# Side-chain replacements in an antibody Fv against a bacterial DUF5615 domain-containing protein

Target, the DUF5615 domain-containing protein: MRFLVDAQLPPALARWLDVQGHEAKHVVDLDMAAASDASIWSRASEERAVIVTKDEDFAVWRTAVDGPVPVIVWLRFGNTRRSELLRRFEVLLPQIMSAMDAGETLIEIE

Starting Fv, with heavy (H:) and light (L:) chains each numbered sequentially: VH: EVQLVESGGGLVQPGGSLRLSCAASGFTLSKNAMTWVRQAPGKGLEWVSVIGLKDKTYYADSVKGRFTISRHNSKNTLFLQMNSLRAEDTAVYYCARLKSIGLLDVWGQGTTVTVSS VL: DIQMTQSPSSLSASVGDRVTITCRASQSIDDFLNWYQQKPGKAPKLLIFAADNLQTGAPSRFSGSGSGTDFTLTISSLQPEDFATYYCQQFHFPPTLTFGQGTKLEIK

This is the structural model for those sequences.
């Protein structure tokens, strides 16, 4: 599975996903830490990557675009310590992948 | 009853080879990242190698090119093939299960490797 | 390369004392720091994870704190069974694991 992890999330999340057998990049590692949402969207579309974000704007943006959109995993945990966020994501990853396999393109996690 | 049991340690001459085994029980080894950590006599803990899912492998610089981490899924067993052994490889070798945020939550009892003329 | 430096390297204390062991990272590791206890002749055991979370089954007299570069392990009232070496360990850059050099705690 290919992931693109947004700047508000820890780089360690992307690196751990790589250990777990996925292909994952954090925007910092792509020199995109200051990139616009549109640039992140475009990159994910080109690479067929899942966007992992805390930013509501990706969920809103998907309703304004005709045609295929990247899969969005939207984390709505609020302010969570970086280690706890990573641990919670790991616990939920099987369910997230099942939702994607079922054809969901917005996976909202609270 | 999650357990890890190492074996295969022993006395070996410099330049020799040895294969360590780590038998896992109570969990599926192939669904977990696994690591080897070593401890030289009277010294601290030193990371050696990690195997991730889909058999992604990673090595400390001190062992890269000489050691190979692997696993056999049907036997639920992790291995460390050690070649071109040196005196500084003398240590107790532990296998451990690696969880997110670097948790080594289950350790084996260790197996001793002595590299000596 | 991240270097992890523990202080002190060794200490002696009496039963009932409050003991503090420190760990410093050469650069920020957020809260990605774990503590292990190792008794002589035994494998290490996970004690504290993510800076301040007590592992299930660990005694409540152990606590951890810190974030960024400076971390502490505290034993509120030292017991005879706490004679051990304690290691901090970072995982900010998976898959690399870096341990501190250890702190040997001796009971007077």
């Amino acid at each position: 599975m290919r992931f693109l992890v947004d700047a508000q999330l820890p780089p360690a999340l992307a690196r751990w996903l790589d250990v777990q057998g996925h292909e994952a990049k954090h925007v910092v590692d792509l020199d995109m830490a200051a990139a616009s949402d549109a640039s992140i969207w475009s990159r994910a579309s080109e690479e067929r990557a899942v966007i992992v974000t805390k930013d509501e704007d990706f969920a809103v943006w998907r309703t304004a675009v005709d045609g295929p959109v990247p899969v969005i995993v939207w984390l709505r945990f609020g302010n969570t310590r970086r280690s706890e966020l990573l641990r919670r994501f790991e616990v939920l990853l099987p369910q997230i992948m099942s939702a994607m396999d079922a054809g969901e393109t917005l996976i909202e996690i609270e | 009853e999650v357990q890890l049991v190492e074996s295969g340690g022993g006395l070996v001459q410099p330049g020799g080879s040895l294969r360590l085994s780590c038998a896992a029980s109570g969990f599926t080894l192939s669904k977990n990242a696994m690591t080897w950590v070593r401890q030289a006599p009277g010294k601290g803990l030193e990371w050696v190698s990690v195997i991730g899912l889909k058999d992604k492998t990673y090595y400390a610089d001190s062992v890269k090119g000489r050691f190979t981490i692997s696993r056999h899924n049907s036997k639920n067993t992790l291995f460390l093939q050690m070649n071109s052994l040196r005196a500084e490889d003398t240590a107790v070798y532990y296998c451990a299960r690696l969880k997110s945020i670097g948790l080594l939550d289950v350790w084996g009892q260790g197996t001793t490797v002595t590299v000596s003329s | 390369d991240i270097q992890m430096t523990q202080s002190p390297s060794s200490l002696s204390a009496s039963v009932g004392d409050r003991v503090t062991i420190t760990c410093r990272a050469s650069q920020s590791i957020d809260d990605f720091l774990n503590w292990y206890q190792q008794k002589p002749g035994k494998a290490p055991k996970l004690l504290i994870f993510a800076a301040d979370n007590l592992q299930t089954g660990a005694p409540s007299r152990f606590s951890g704190s810190g974030s960024g570069t400076d971390f502490t392990l505290t034993i509120s009232s030292l017991q005879p069974e706490d004679f051990a070496t304690y290691y901090c360990q970072q995982f900010h850059f998976p898959p690399t694991l870096t341990f501190g050099q250890g702190t040997k705690l001796e009971i007077k």

All structures and binding effects described here are computed, and none is measured by experiment.

## Candidate 1: H:L98F and L:P95M

H:Leu98 in CDR-H3 rests against target Trp16, and L:Pro95 in CDR-L3 against target Val19 (target residues carry no prefix). Replacing both gives a predicted loss relative to the starting design. H:Phe98 leaves Trp16 for Val19, which L:Met95 also touches, and H:Lys56 loses a hydrogen bond to the Asp18 backbone. The effects of the two replacements cannot be separated.

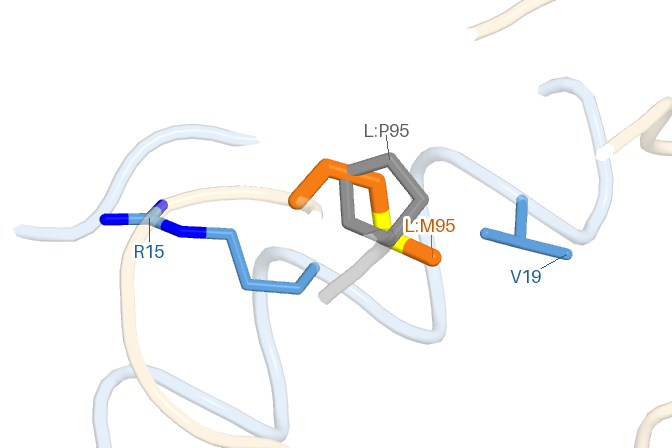
L:P95M near Arg15 and Val19, with the old binder laid onto the new pose, the old side chain gray, the new one orange and target residues blue. These views use one predicted model apiece and draw its polar contacts as dashes; only those that persist from model to model count as bonds in the text.

## Candidate 2: L:D31W and L:F32V

In CDR-L1, L:Asp31 forms a salt bridge with Arg81 and hydrogen-bonds to the backbone and side chain of Ser83, while L:Phe32 lies against Ala12, Arg82, Ser83 and Leu86. The calculation strongly disfavors the double replacement. The Fv can no longer be placed reliably, perhaps because a polar anchor and a broad aromatic surface disappear together.

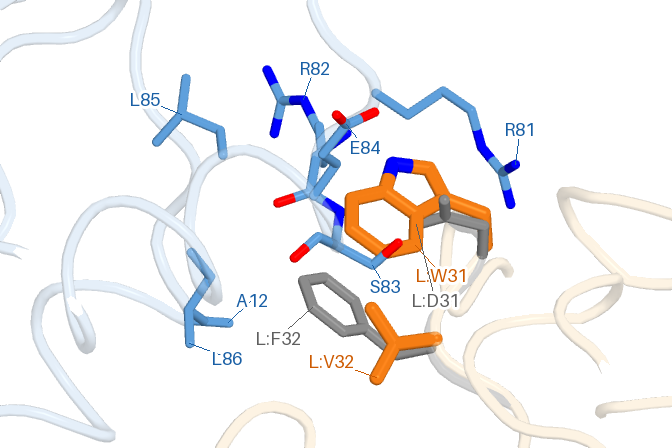
L:D31W and L:F32V laid onto the earlier design's pose, near Ala12, Arg81, Arg82, Ser83 and Leu86.

## Candidate 3: L:F32Y

This replacement adds a hydroxyl to the ring that contacts Ala12, Arg82, Ser83 and Leu86. The result is a predicted loss. L:Tyr32 keeps the same partners, so the contacts do not explain it, although a hydroxyl may be costly to accommodate in a partly nonpolar site.

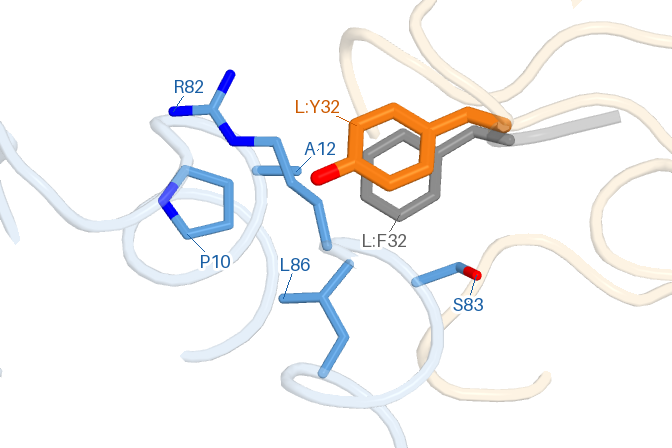
L:F32Y among Pro10, Ala12, Arg82, Ser83 and Leu86.

## Candidate 4: H:L98Y

Tyrosine takes the place of the leucine touching Trp16. The prediction is essentially unchanged, and the starting design remains the running best. H:Tyr98 contacts Val19 instead, as phenylalanine did, which suggests that one nonpolar contact can stand in for another here.

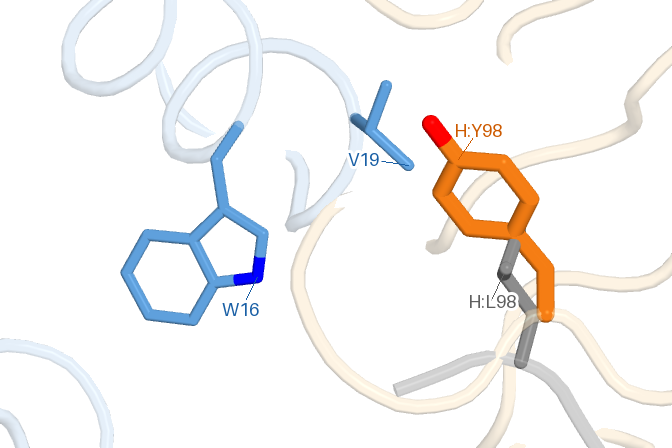
H:L98Y beside Trp16 and Val19.

## Candidate 5: L:D31F

The aspartate bonded to Arg81 and Ser83 becomes phenylalanine. A large predicted loss follows. No dependable binding geometry emerges, plausibly because the ring can neither balance the arginine's charge nor reproduce the hydrogen bonds to serine.

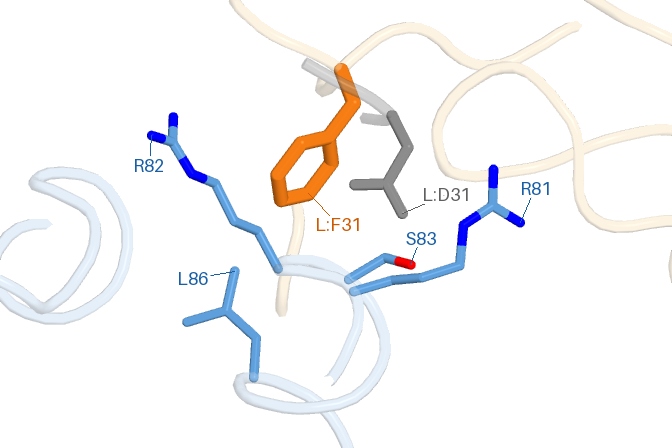
L:D31F with Arg81, Arg82, Ser83 and Leu86.

## Candidate 6: L:F32D

Aspartate replaces the ring lying against Ala12, Arg82, Ser83 and Leu86. This candidate is strongly disfavored by the calculation. Its position on the target is uncertain, but a short, charged side chain probably cannot cover Ala12 and Leu86, whatever attraction Arg82 might offer.

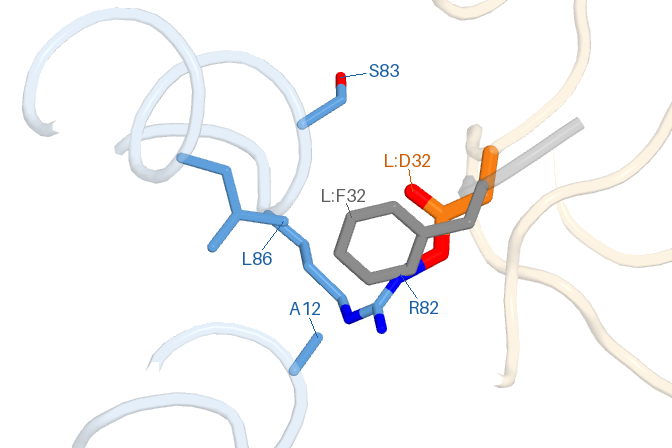
L:F32D with Ala12, Arg82, Ser83 and Leu86.

## Candidate 7: L:F49D

The framework residue L:Phe49 leans against Arg87 on a target helix. Changing it to aspartate yields a predicted gain, and this candidate becomes the running best. L:Asp49 forms a salt bridge with Arg87, so charge pairing is the likely benefit. Elsewhere, H:Tyr58 gains a hydrogen bond to the Asp18 backbone and L:His92 meets Pro11, while L:Phe93 parts from Arg15.

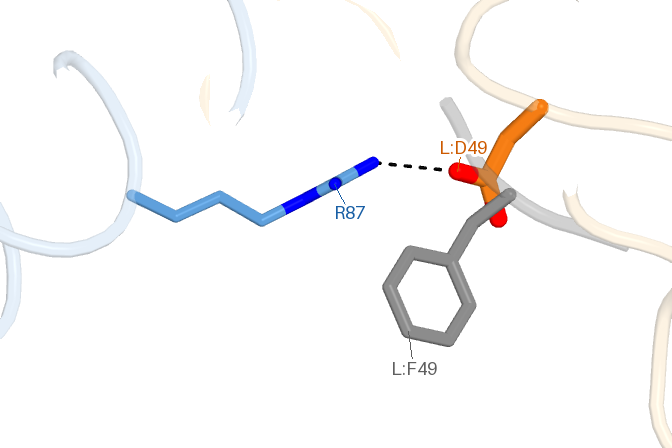
L:F49D beside Arg87.

## Candidate 8: H:Y58I

In the running best, H:Tyr58 of CDR-H2 touches Val19 and hydrogen-bonds to both the backbone and side chain of Asp18. Isoleucine here brings a large predicted loss. It makes no lasting contact with the target, and H:Lys56 loses touch with Gly21. The tyrosine's reach and hydroxyl probably both matter.

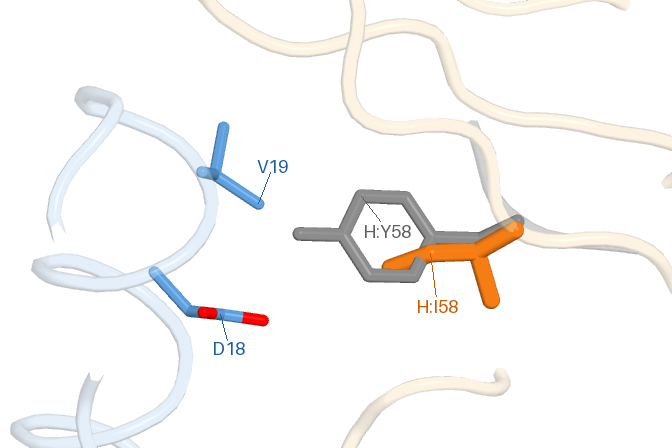
H:Y58I near Asp18 and Val19.

## Candidate 9: L:D31H and L:P94D

These replacements alter L:Asp31, the partner of Arg81 and Ser83, and L:Pro94, which touches Arg15 from CDR-L3. The pair is disfavored by the calculation. L:His31 still touches Arg81, but the salt bridge and the bonds to Ser83 are gone, as is the backbone hydrogen bond from L:Ala50 to Arg81. L:Asp94 contacts Arg15 without forming a salt bridge. Damage around Arg81 is a plausible cause, though neither replacement is tested alone.

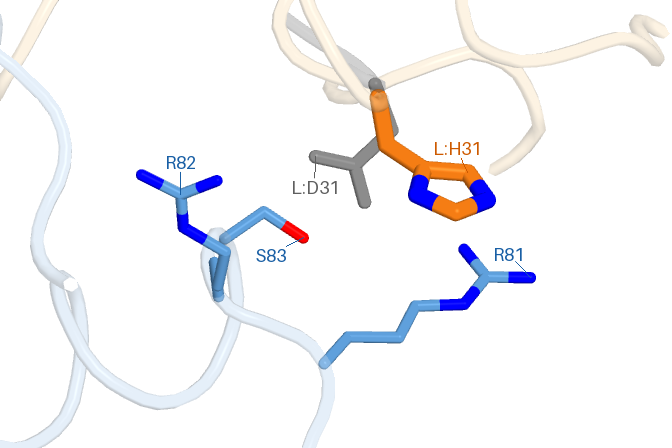
L:D31H with Arg81, Arg82 and Ser83.

## Candidate 10: L:F32Y and L:F91P

L:Phe32 now contacts Pro10 as well as Ala12, Arg82, Ser83 and Leu86, whereas L:Phe91 in CDR-L3 only grazes Ala12. Together the replacements produce a predicted loss. L:Tyr32 gives up Pro10 and Arg82, L:Pro91 has no persistent partner, and L:His92 leaves Pro11. Tyrosine was already unfavorable alone, so any added cost of proline is unclear.

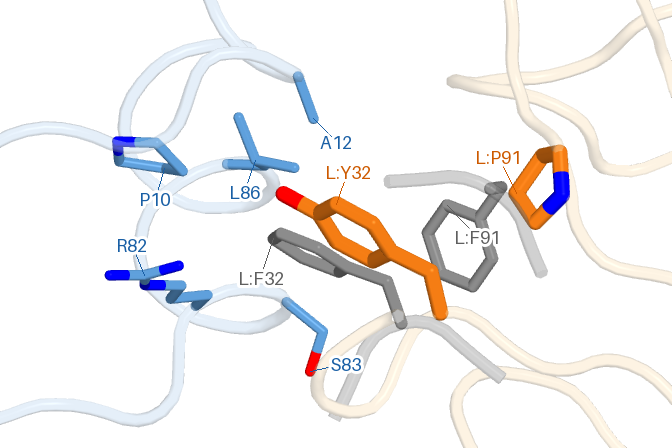
L:F32Y and L:F91P near Pro10, Ala12, Arg82, Ser83 and Leu86.

## Candidate 11: H:I101T and L:F93L

H:Ile101 in CDR-H3 sits against Leu86, and L:Phe93 in CDR-L3 against Pro11. The calculation disfavors this pair of smaller side chains. H:Thr101 touches Ser83 instead of Leu86, L:Leu93 makes no stable contact, and L:His92 also loses Pro11. Reduced nonpolar contact at either site could be responsible, despite a new hydrogen bond from the H:Ser100 backbone to Glu90.

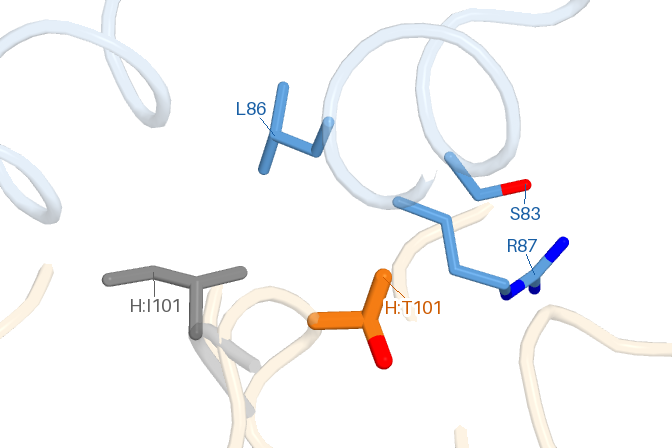
H:I101T near Ser83, Leu86 and Arg87, with the old binder laid onto the new pose.

## Candidate 12: L:F32Y

With L:Asp49 present, tyrosine alone replaces the phenylalanine that spans Pro10, Ala12, Arg82, Ser83 and Leu86. Again there is a predicted loss. The ring loses Pro10, L:His92 loses Pro11, and H:Tyr58 no longer bonds to the Asp18 backbone. The recurring result suggests that this site accommodates the hydroxyl poorly.

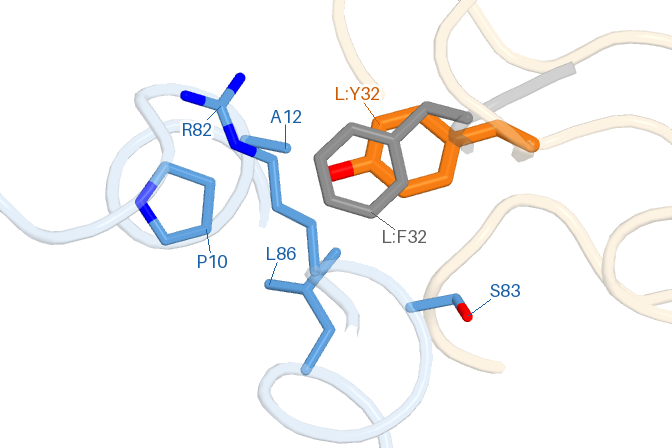
L:F32Y surrounded by Pro10, Ala12, Arg82, Ser83 and Leu86.

## Candidate 13: H:I101L

The isoleucine touching Leu86 is exchanged for its isomer, leucine. This replacement is favored by the calculation and joins L:F49D in the running best. H:Leu101 reaches Ser83 and Arg87 as well as Leu86, so branching farther from the backbone may fit this helix better. H:Leu98 regains Trp16 and L:Phe93 regains Arg15. In CDR-H2, a hydrogen bond to the Gly21 backbone appears, while H:Lys56 and H:Tyr58 lose theirs to the backbones of His22 and Asp18.

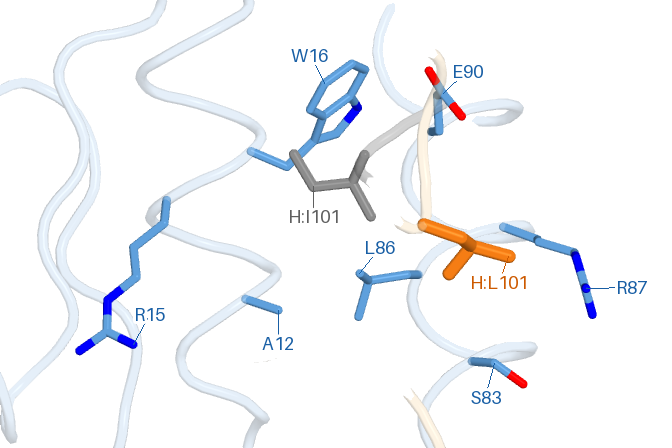
H:I101L with Trp16, Ser83, Leu86, Arg87 and neighboring target residues.

## Candidate 14: H:L98D

Aspartate replaces H:Leu98, which lies against Trp16 in the running best. The predicted loss is large. H:Asp98 finds no consistent partner, L:Phe91 loses contact with Trp16, and H:Leu101 leaves Ser83. Since tyrosine gave up Trp16 at little cost, the likelier problem is a charge in nonpolar surroundings with no compensating contact.

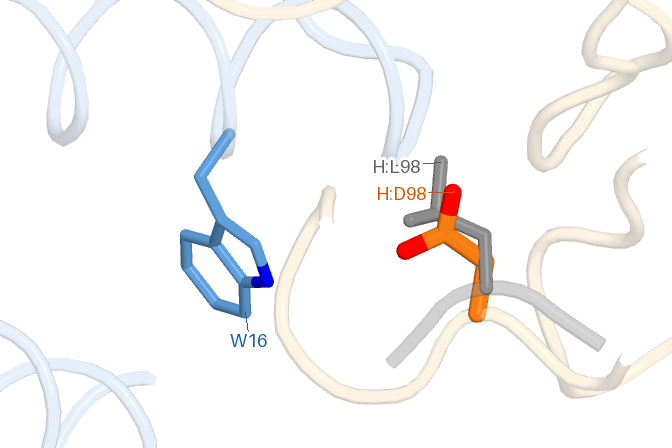
H:L98D beside Trp16.

## Candidate 15: L:F93Q

L:Phe93, now resting on Arg15, becomes glutamine. The calculation finds little difference, and the running best keeps phenylalanine. L:Gln93 only brushes Arg15, which suggests that the aromatic contact contributes little.

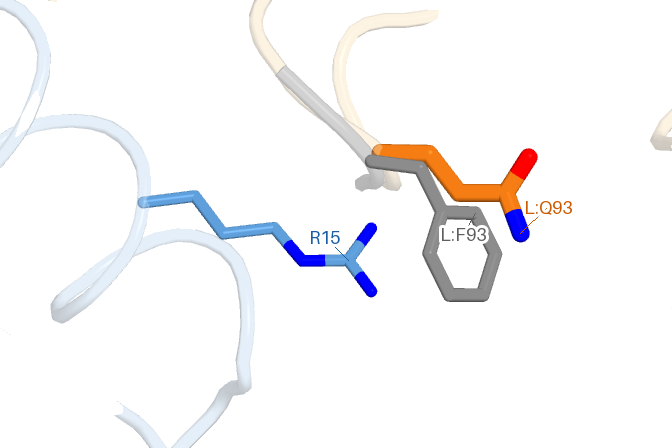
L:F93Q beside Arg15.

## Candidate 16: H:S100V and L:P94L

H:Ser100 in CDR-H3 touches Trp16 and hydrogen-bonds to Glu90, while L:Pro94 contacts Ala12 and Arg15. The two replacements give a predicted gain and are carried forward. H:Val100 lies against Trp16 and Glu90 without the hydrogen bond, and L:Leu94 turns to Trp16. L:Phe91 and L:Phe93 release Trp16 and Arg15, respectively. Better nonpolar coverage of the tryptophan may outweigh these losses, but neither replacement can be credited alone.

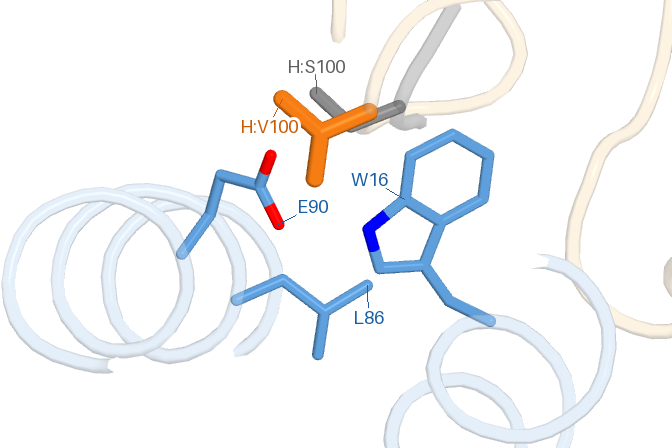
H:S100V with Trp16, Leu86 and Glu90.

## The design combining L:F49D, H:I101L, H:S100V and L:P94L

Candidate 16 is the best overall, with a large predicted gain over the starting design and a confidently modelled interface.

Final Fv: VH: EVQLVESGGGLVQPGGSLRLSCAASGFTLSKNAMTWVRQAPGKGLEWVSVIGLKDKTYYADSVKGRFTISRHNSKNTLFLQMNSLRAEDTAVYYCARLKVLGLLDVWGQGTTVTVSS VL: DIQMTQSPSSLSASVGDRVTITCRASQSIDDFLNWYQQKPGKAPKLLIDAADNLQTGAPSRFSGSGSGTDFTLTISSLQPEDFATYYCQQFHFLPTLTFGQGTKLEIK

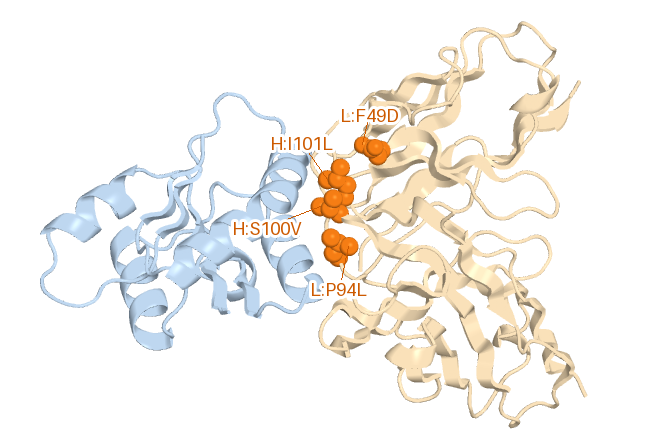
The whole final complex, with the target pale blue, the binder pale orange and side chains that differ from the start as orange spheres.

The predictions favor acidic side chains opposite the target's arginines: L:Asp31 and L:Asp52 at Arg81, L:Asp30 at Arg82, and L:Asp49 at Arg87. L:Asp31 also bonds to Ser83, and every candidate lacking it is disfavored. At Asp18 the charges are reversed, with H:Lys56 supplying a salt bridge and H:Tyr58 a hydrogen bond. Nearby, the H:Leu53 backbone bonds to that of Val19.

On the helical surfaces, the calculation prefers nonpolar side chains of suitable shape: phenylalanine at L:32 across Ala12 and Leu86, leucine at H:101 against Ser83 and Leu86, and H:Leu98 with the jointly introduced H:Val100 and L:Leu94 around Trp16. Tyrosine at H:98 and glutamine at L:93 appear tolerated. The predictions argue against placing aspartate at L:32 or H:98, adding a hydroxyl to L:Phe32, and exchanging the polar bonds of L:Asp31 or H:Tyr58 for a purely hydrophobic side chain.